# Nanobody substitutions against an Alteromonadaceae histidine phosphatase family protein

The site on this histidine phosphatase family protein from Alteromonadaceae poses a mixed chemical problem. Its largely helical surface sets leucines and alanines among arginines, glutamines and acidic residues, so a binder has to cover nonpolar patches while accommodating the charges beside them.

All structures and effects described here come from computational prediction rather than measurement.

Target sequence: MLKTLLTLLLLSLTQPLWAAEYNLYLLRHAEKQDDGSKDPSLTDDGRQQGLRLARLLQHGDIQRIYSTDYRRTRETVAALSELTGIDVQVYDPSDLNTFARALQQRGENAVIVGHSNTTPQLIGILGGEAKAMSESDYGDLYQLQIHQSNVITVHLSL

Starting nanobody: EVKLVESGGGLVQPGGSLRLSCAASGSLSNLFLMGWYRQTPGKQRDLVADILSSGTASYGDSVKGRFTISRDNTKNTVYLQMNSLKPEDTAVYYCYGYNRDFDEYWGQGTQVTVSS

Folding the sequences together gives this model.
Amino acid sequence: MLKTLLTLLLLSLTQPLWAAEYNLYLLRHAEKQDDGSKDPSLTDDGRQQGLRLARLLQHGDIQRIYSTDYRRTRETVAALSELTGIDVQVYDPSDLNTFARALQQRGENAVIVGHSNTTPQLIGILGGEAKAMSESDYGDLYQLQIHQSNVITVHLSL
Amino acid sequence: EVKLVESGGGLVQPGGSLRLSCAASGSLSNLFLMGWYRQTPGKQRDLVADILSSGTASYGDSVKGRFTISRDNTKNTVYLQMNSLKPEDTAVYYCYGYNRDFDEYWGQGTQVTVSS
Repeated sequence: MLKTLLTLLLLSLTQPLWAAEYNLYLLRHAEKQDDGSKDPSLTDDGRQQGLRLARLLQHGDIQRIYSTDYRRTRETVAALSELTGIDVQVYDPSDLNTFARALQQRGENAVIVGHSNTTPQLIGILGGEAKAMSESDYGDLYQLQIHQSNVITVHLSL
Repeated sequence: EVKLVESGGGLVQPGGSLRLSCAASGSLSNLFLMGWYRQTPGKQRDLVADILSSGTASYGDSVKGRFTISRDNTKNTVYLQMNSLKPEDTAVYYCYGYNRDFDEYWGQGTQVTVSS
């Protein structure tokens, strides 16, 4: 009787922690230099966009920072990584479905920097809404507010 | 009160080199970003270079490959090595920095003149 009641009470106290109230912040890398390189660095404006991202999110309870393995994407989040102390994790932009599933399973507040073609695709896979990006579009930040299976997309400008 | 103090400016011939230094003095806390802007008369300030405390550096297009920024975190000092100087590099060079609250700090500037 007491052991059974304690077991039922412990089960009710161990309600699953659902990750439905987490945020995914997705953006294309900040403005890159046009220097003919295959792996250009950011412009001054791009650097400032990275600083604005860091200023916005340094206190946003960020748990993960993800980047593709390019100078422009890594530099976009360098200040945020410095201020939060969170290491940048590299992801493979050629397998966005697997990456999206991992993001959803973790249920953590995360920042994900990618590219004009892959970032809108990833947003769509996650259940968000993003407009198509051209190579000249910079400064858009998409916040996906995730609650169980519901996704609300908030579009911010840096 | 927090102060950034530049040194190392001066007059140099085209193709020459200079090294600028900027030390944080006073009760300055750890600046996560330090760097340099420059201003020519009648123009806006342009980024020259900046560097995070981790060593991640950024450069303006006009100085990439010619200038190198570095920092010594134990001295709260940033350095700018300027090589292959051109007349277009003539400007007042301002040290700047951010603390972790994004409070912005500026030095008084140091003149660099590249002239034959």

Numbering is sequential along each chain and follows no antibody scheme. Every substitution is made in the nanobody, and the parent is the best design going into a round.

## Round 1: L33->F, L52->A, Y59->I, Y96->F

L33 in CDR1 rests on target L51, and L52 in CDR2 lies against target A78 and E82. Y59 and Y96 only graze target Q33 and R47, respectively.

The variant shows a large loss in predicted affinity and is dropped. It has no reliable modelled pose. Crowding at 33 or lost packing at 52 could be responsible, but the four substitutions cannot be separated.

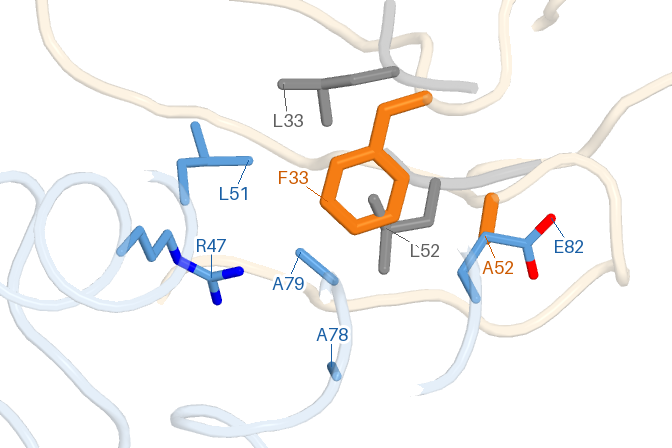
L33->F and L52->A near target R47, L51, A78, A79 and E82, with old side chains gray, new ones orange and target residues blue. These views use one predicted model apiece and draw its polar contacts as dashes; the text counts only contacts that most of the models share.

## Round 2: Y98->F

Y98 in CDR3 makes marginal contact with target L51. The substitution removes only its hydroxyl.

The change seems to hurt predicted binding, so tyrosine stays. F98 has no consistent target contact. Elsewhere, hydrogen bonds from Y37 to target Q48 and from the R100 backbone to target Q58 disappear, and L52 leaves target A78. The hydroxyl may help position neighbouring residues, since its own contacts do not explain the loss.

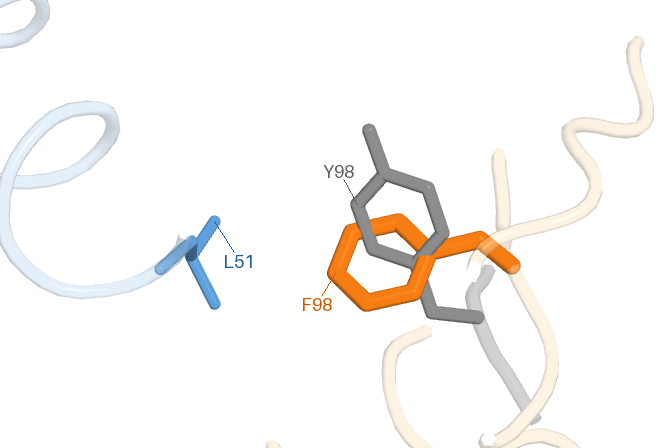
Y98->F beside target L51.

## Round 3: S58->M

S58 in CDR2 sits against target R47.

Next to the parent, this variant is predicted to bind better, and it becomes the new parent. M58 touches both R47 and T43 of the target, although framework L47 loses contact with that arginine. The larger side chain probably covers more of the arginine's nonpolar stem than serine can.

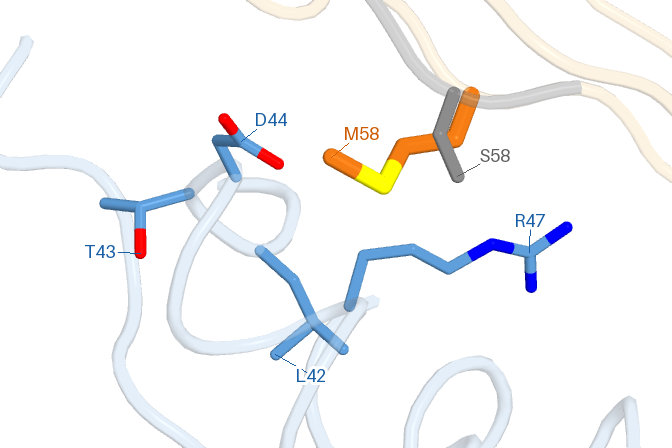
S58->M with target L42, T43, D44 and R47.

## Round 4: F32->V

The ring of F32 in CDR1 spans target L51, E82 and L83.

Predicted affinity falls sharply, and the parent is kept. No dependable pose emerges for the variant. Valine is also hydrophobic, but it is probably too short to bridge the two target leucines.

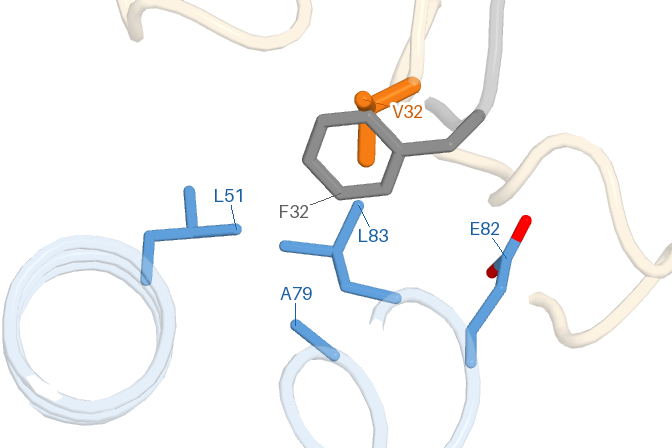
F32->V with target L51, A79, E82 and L83.

## Round 5: F102->T

F102 in CDR3 nestles among target L51, A54, R55 and L83.

This substitution appears to hurt modelled binding badly and is discarded. The complex cannot be placed with confidence. A small, polar threonine likely leaves bare the nonpolar patch that the ring covers.

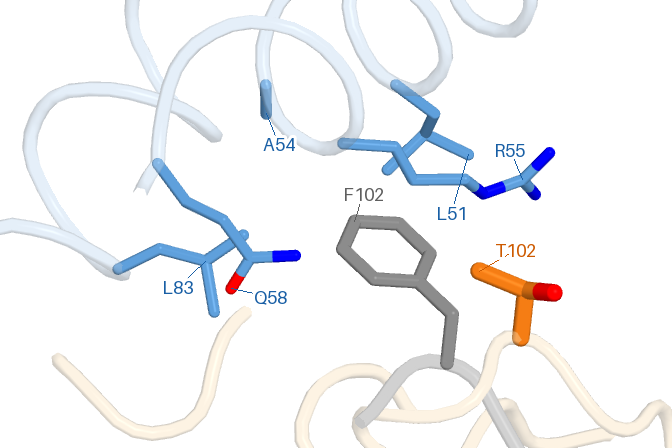
F102->T with target L51, A54, R55, Q58 and L83.

## Round 6: L33->E

L33 makes a leucine-to-leucine contact with target L51.

The variant is expected to bind far worse than the parent, which stays. Its pose is unresolved. Burying a carboxylate against leucine is probably costly, and nearby target R47 does not appear to compensate.

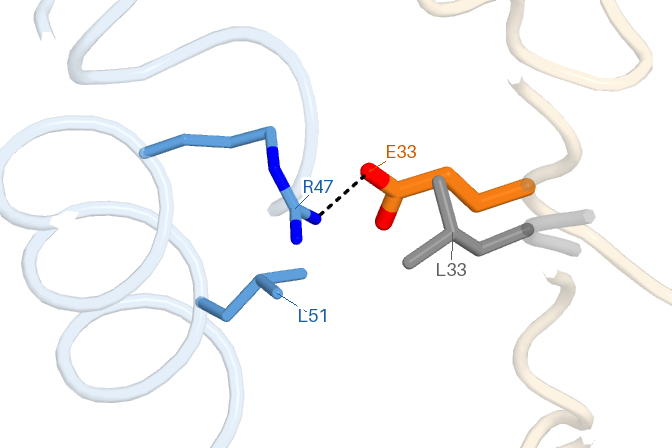
L33->E near target R47 and L51.

## Round 7: L33->W, S53->N, M58->N, R100->M

L33 touches target L51, S53 hydrogen-bonds to target E82, and M58 lies along target T43 and R47. R100 in CDR3 rests on target L83 and hydrogen-bonds to that residue's backbone, while its own backbone bonds to target Q58.

The result is a large predicted affinity loss, and the set is dropped. No trustworthy pose is available. Tryptophan may be too bulky at 33, but any of the other substitutions could contribute.

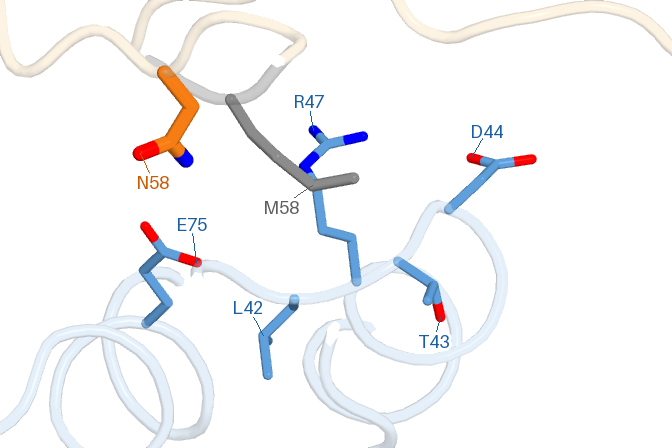
M58->N with target L42, T43, D44, R47 and E75.

## Round 8: L52->Y, S53->K, M58->L, R100->P

L52 contacts target A78 and E82, and S53 bonds to the same glutamate. M58 covers target T43 and R47, while R100 engages target Q58 and L83.

Together these seem to weaken predicted binding, so the parent stands. The nanobody shifts on the target. Y52 lies against target A79 and E82 and hydrogen-bonds to the A79 backbone, K53 finds no lasting partner, and L58 keeps only target R47. P100 touches target R55 and L83, with a backbone hydrogen bond to R55.

F32 trades target L51 for A79, and T56 gains a bond to target E82 as the S54 backbone loses one. L47 leaves target D44, which now has nanobody D46 close by. Lost packing and this like-charge pair may outweigh the new bonds, though no single substitution can be blamed.

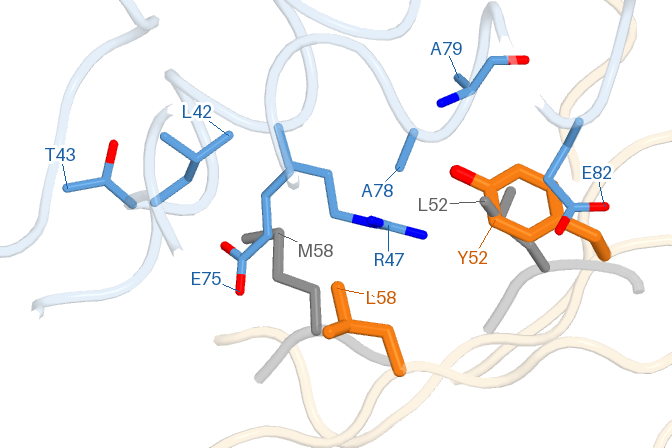
L52->Y and M58->L with target L42, T43, R47, E75, A78, A79 and E82.

## Round 9: M58->T

M58 lies against target T43 and R47.

The variant is predicted to bind about as well as the parent, and methionine is retained. T58 gives up target T43 but both touches and hydrogen-bonds to target R47. The S53 backbone gains a bond to target E82 and K64 meets target Q33, while F32 and L52 lose contact with E82. The polar gains plausibly offset the lost packing.

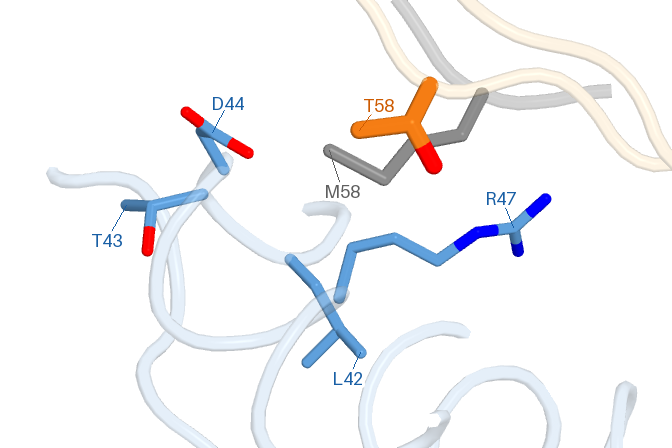
M58->T with target L42, T43, D44 and R47.

## Round 10: R100->K

R100 bonds to target Q58 through its backbone, lies on target L83 and bonds to the L83 backbone.

Predicted affinity is roughly at parity, and arginine stays. K100 preserves the Q58 bond and the L83 packing but loses the bond to the L83 backbone. That bond therefore seems dispensable, and lysine's long stem appears to do the same packing job.

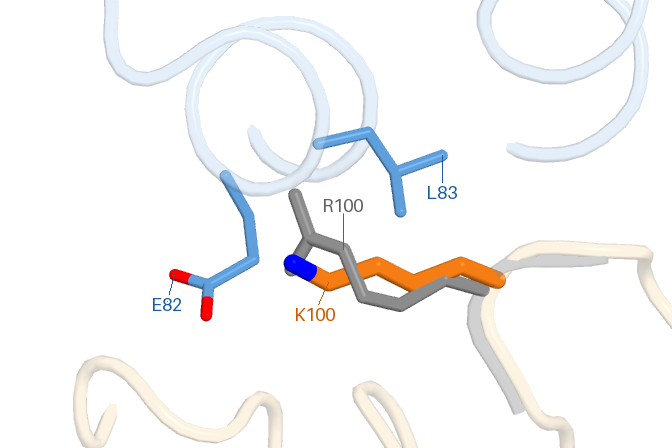
R100->K with target E82 and L83.

## Round 11: L33->F, S53->Y, S54->N, F102->S

L33 contacts target L51, and S53 and S54 both hydrogen-bond to target E82. F102 covers target L51, A54, R55 and L83.

The combination looks very damaging to predicted binding and is not kept. Its placement is too uncertain to assign contacts. Serine at 102 may fail as threonine does in round 5, although the other substitutions are not tested alone.

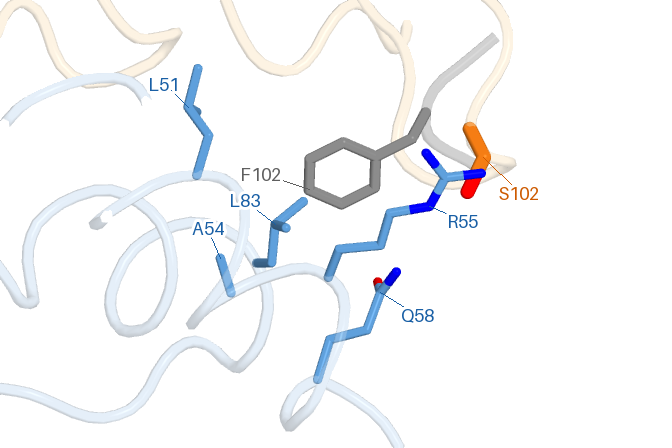
F102->S with target L51, A54, R55, Q58 and L83, the variant laid onto the parent's pose.

## Round 12: L33->F, L52->F, R100->S, F102->Y

L33 meets target L51, L52 meets target A78 and E82, and R100 engages target Q58 and L83. F102 fills the patch formed by target L51, A54, R55 and L83.

Compared with the parent, the variant is modelled as a far weaker binder and is set aside. No convincing pose forms. L33->F recurs from rounds 1 and 11, making it a suspect, but shortening residue 100 or adding a hydroxyl at 102 could also be costly.

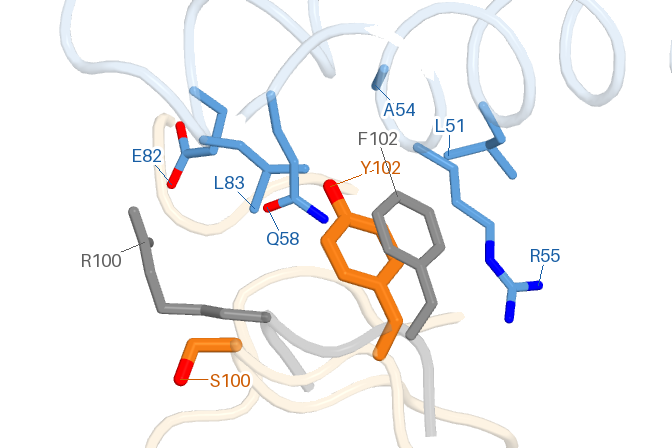
F102->Y and R100->S with target L51, A54, R55, Q58, E82 and L83, the variant laid onto the parent's pose.

## Round 13: M34->A, L52->F, S53->L, A57->T

M34 in CDR1 and A57 in CDR2 have no persistent target contacts. L52 lies against target A78 and E82, and S53 hydrogen-bonds to E82.

The variant gains predicted affinity and becomes the parent. F52 adds target A79 to the leucine's contacts, L53 bonds to target E82 through its backbone, and L47 regains target R47. A34 and T57 stay off the interface. A broad ring over two alanines is a plausible source of the gain, but the credit belongs to the whole set. The result also suggests that L52->F is not by itself the problem in round 12.

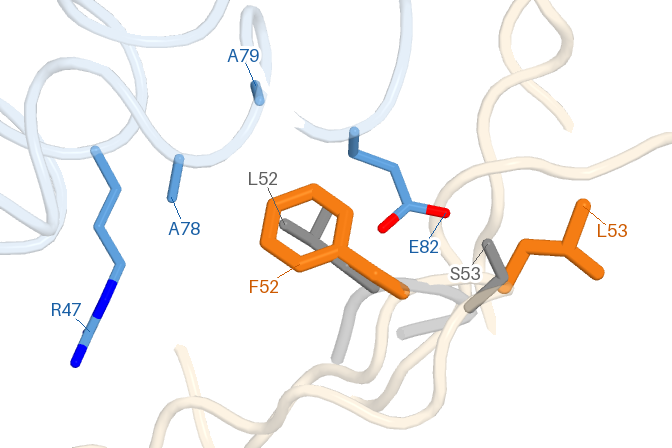
L52->F and S53->L with target R47, A78, A79 and E82.

## Round 14: F32->S, F52->I, Y59->D, R100->Y

In this parent, F32 touches target L51 and L83, and F52 covers target A78, A79 and E82. Y59 brushes target Q33, and R100 engages target Q58 and L83.

These substitutions seem to harm predicted binding severely and are dropped. The variant has no well-defined pose. Losing the ring at 32 may be enough, given round 4, but its share is not isolated.

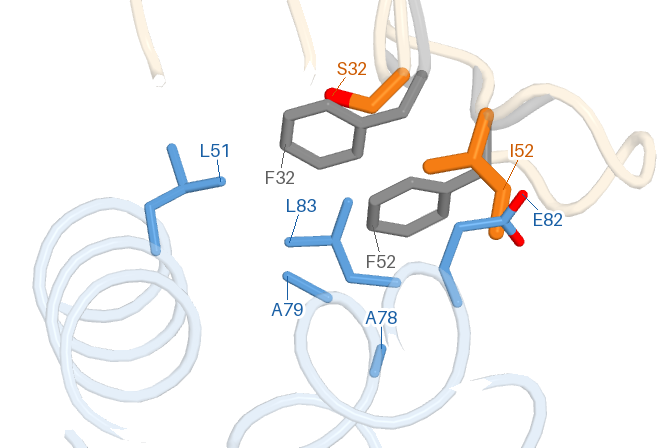
F52->I and F32->S with target L51, A78, A79, E82 and L83, the variant laid onto the parent's pose.

## Round 15: F102->R

F102 sits against target L51, A54, R55 and L83.

The variant is predicted to bind much worse than the parent, which is kept. No credible pose is found. Arginine would put a positive charge on a nonpolar patch next to target R55. Together with round 5, this suggests that the position needs hydrophobic bulk, which length alone cannot supply.

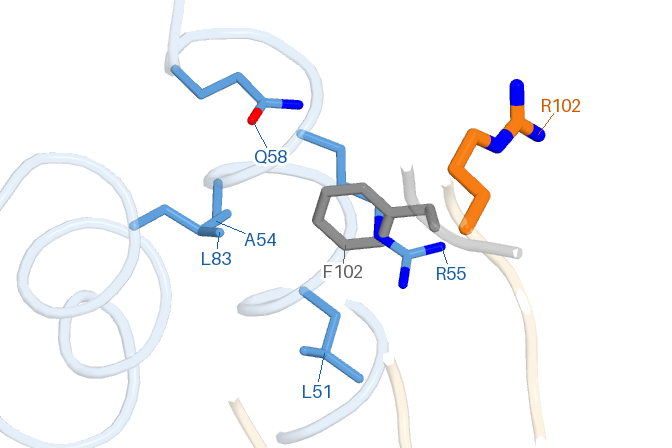
F102->R with target L51, A54, R55, Q58 and L83.

## The resulting design

The best design overall comes from round 13 and carries M34->A, L52->F, S53->L, A57->T and S58->M. It is predicted to bind better than the starting nanobody, with a confidently modelled interface.

Final nanobody: EVKLVESGGGLVQPGGSLRLSCAASGSLSNLFLAGWYRQTPGKQRDLVADIFLSGTTMYGDSVKGRFTISRDNTKNTVYLQMNSLKPEDTAVYYCYGYNRDFDEYWGQGTQVTVSS

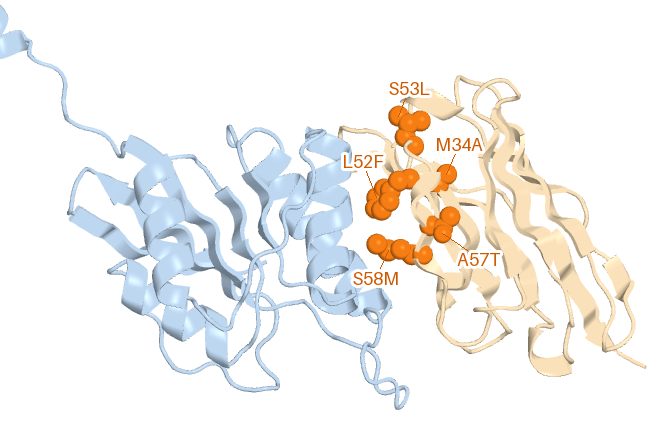
The final complex, with the target pale blue, the nanobody pale orange and side chains that differ from the start as orange spheres.

## What the predictions favor on this target

The predictions favor hydrophobic cover over target L51 and L83, supplied by nanobody F32, L33 and F102. Keep both rings, and avoid shrinking them or introducing charge at 33 or 102. Larger aromatics at 33 appear only in poorly performing combinations, so leucine is the safer choice. Y98 also reaches target L51 in the final model and is best left with its hydroxyl.

In CDR2, the favored arrangement places F52 over target A78 and A79, with the L53 backbone and S54 hydrogen-bonding to target E82. Position 58 suits methionine or threonine against target R47. Position 100 accepts arginine or lysine, each lying along target L83 with a backbone bond to target Q58.

Framework Y37 and L47 complete the modelled interface around target D44, R47 and Q48, though neither is varied. At the rim, nanobody D61 sits near target D35 and nanobody K64 near target R71, and the cost of these like-charge pairs remains untested.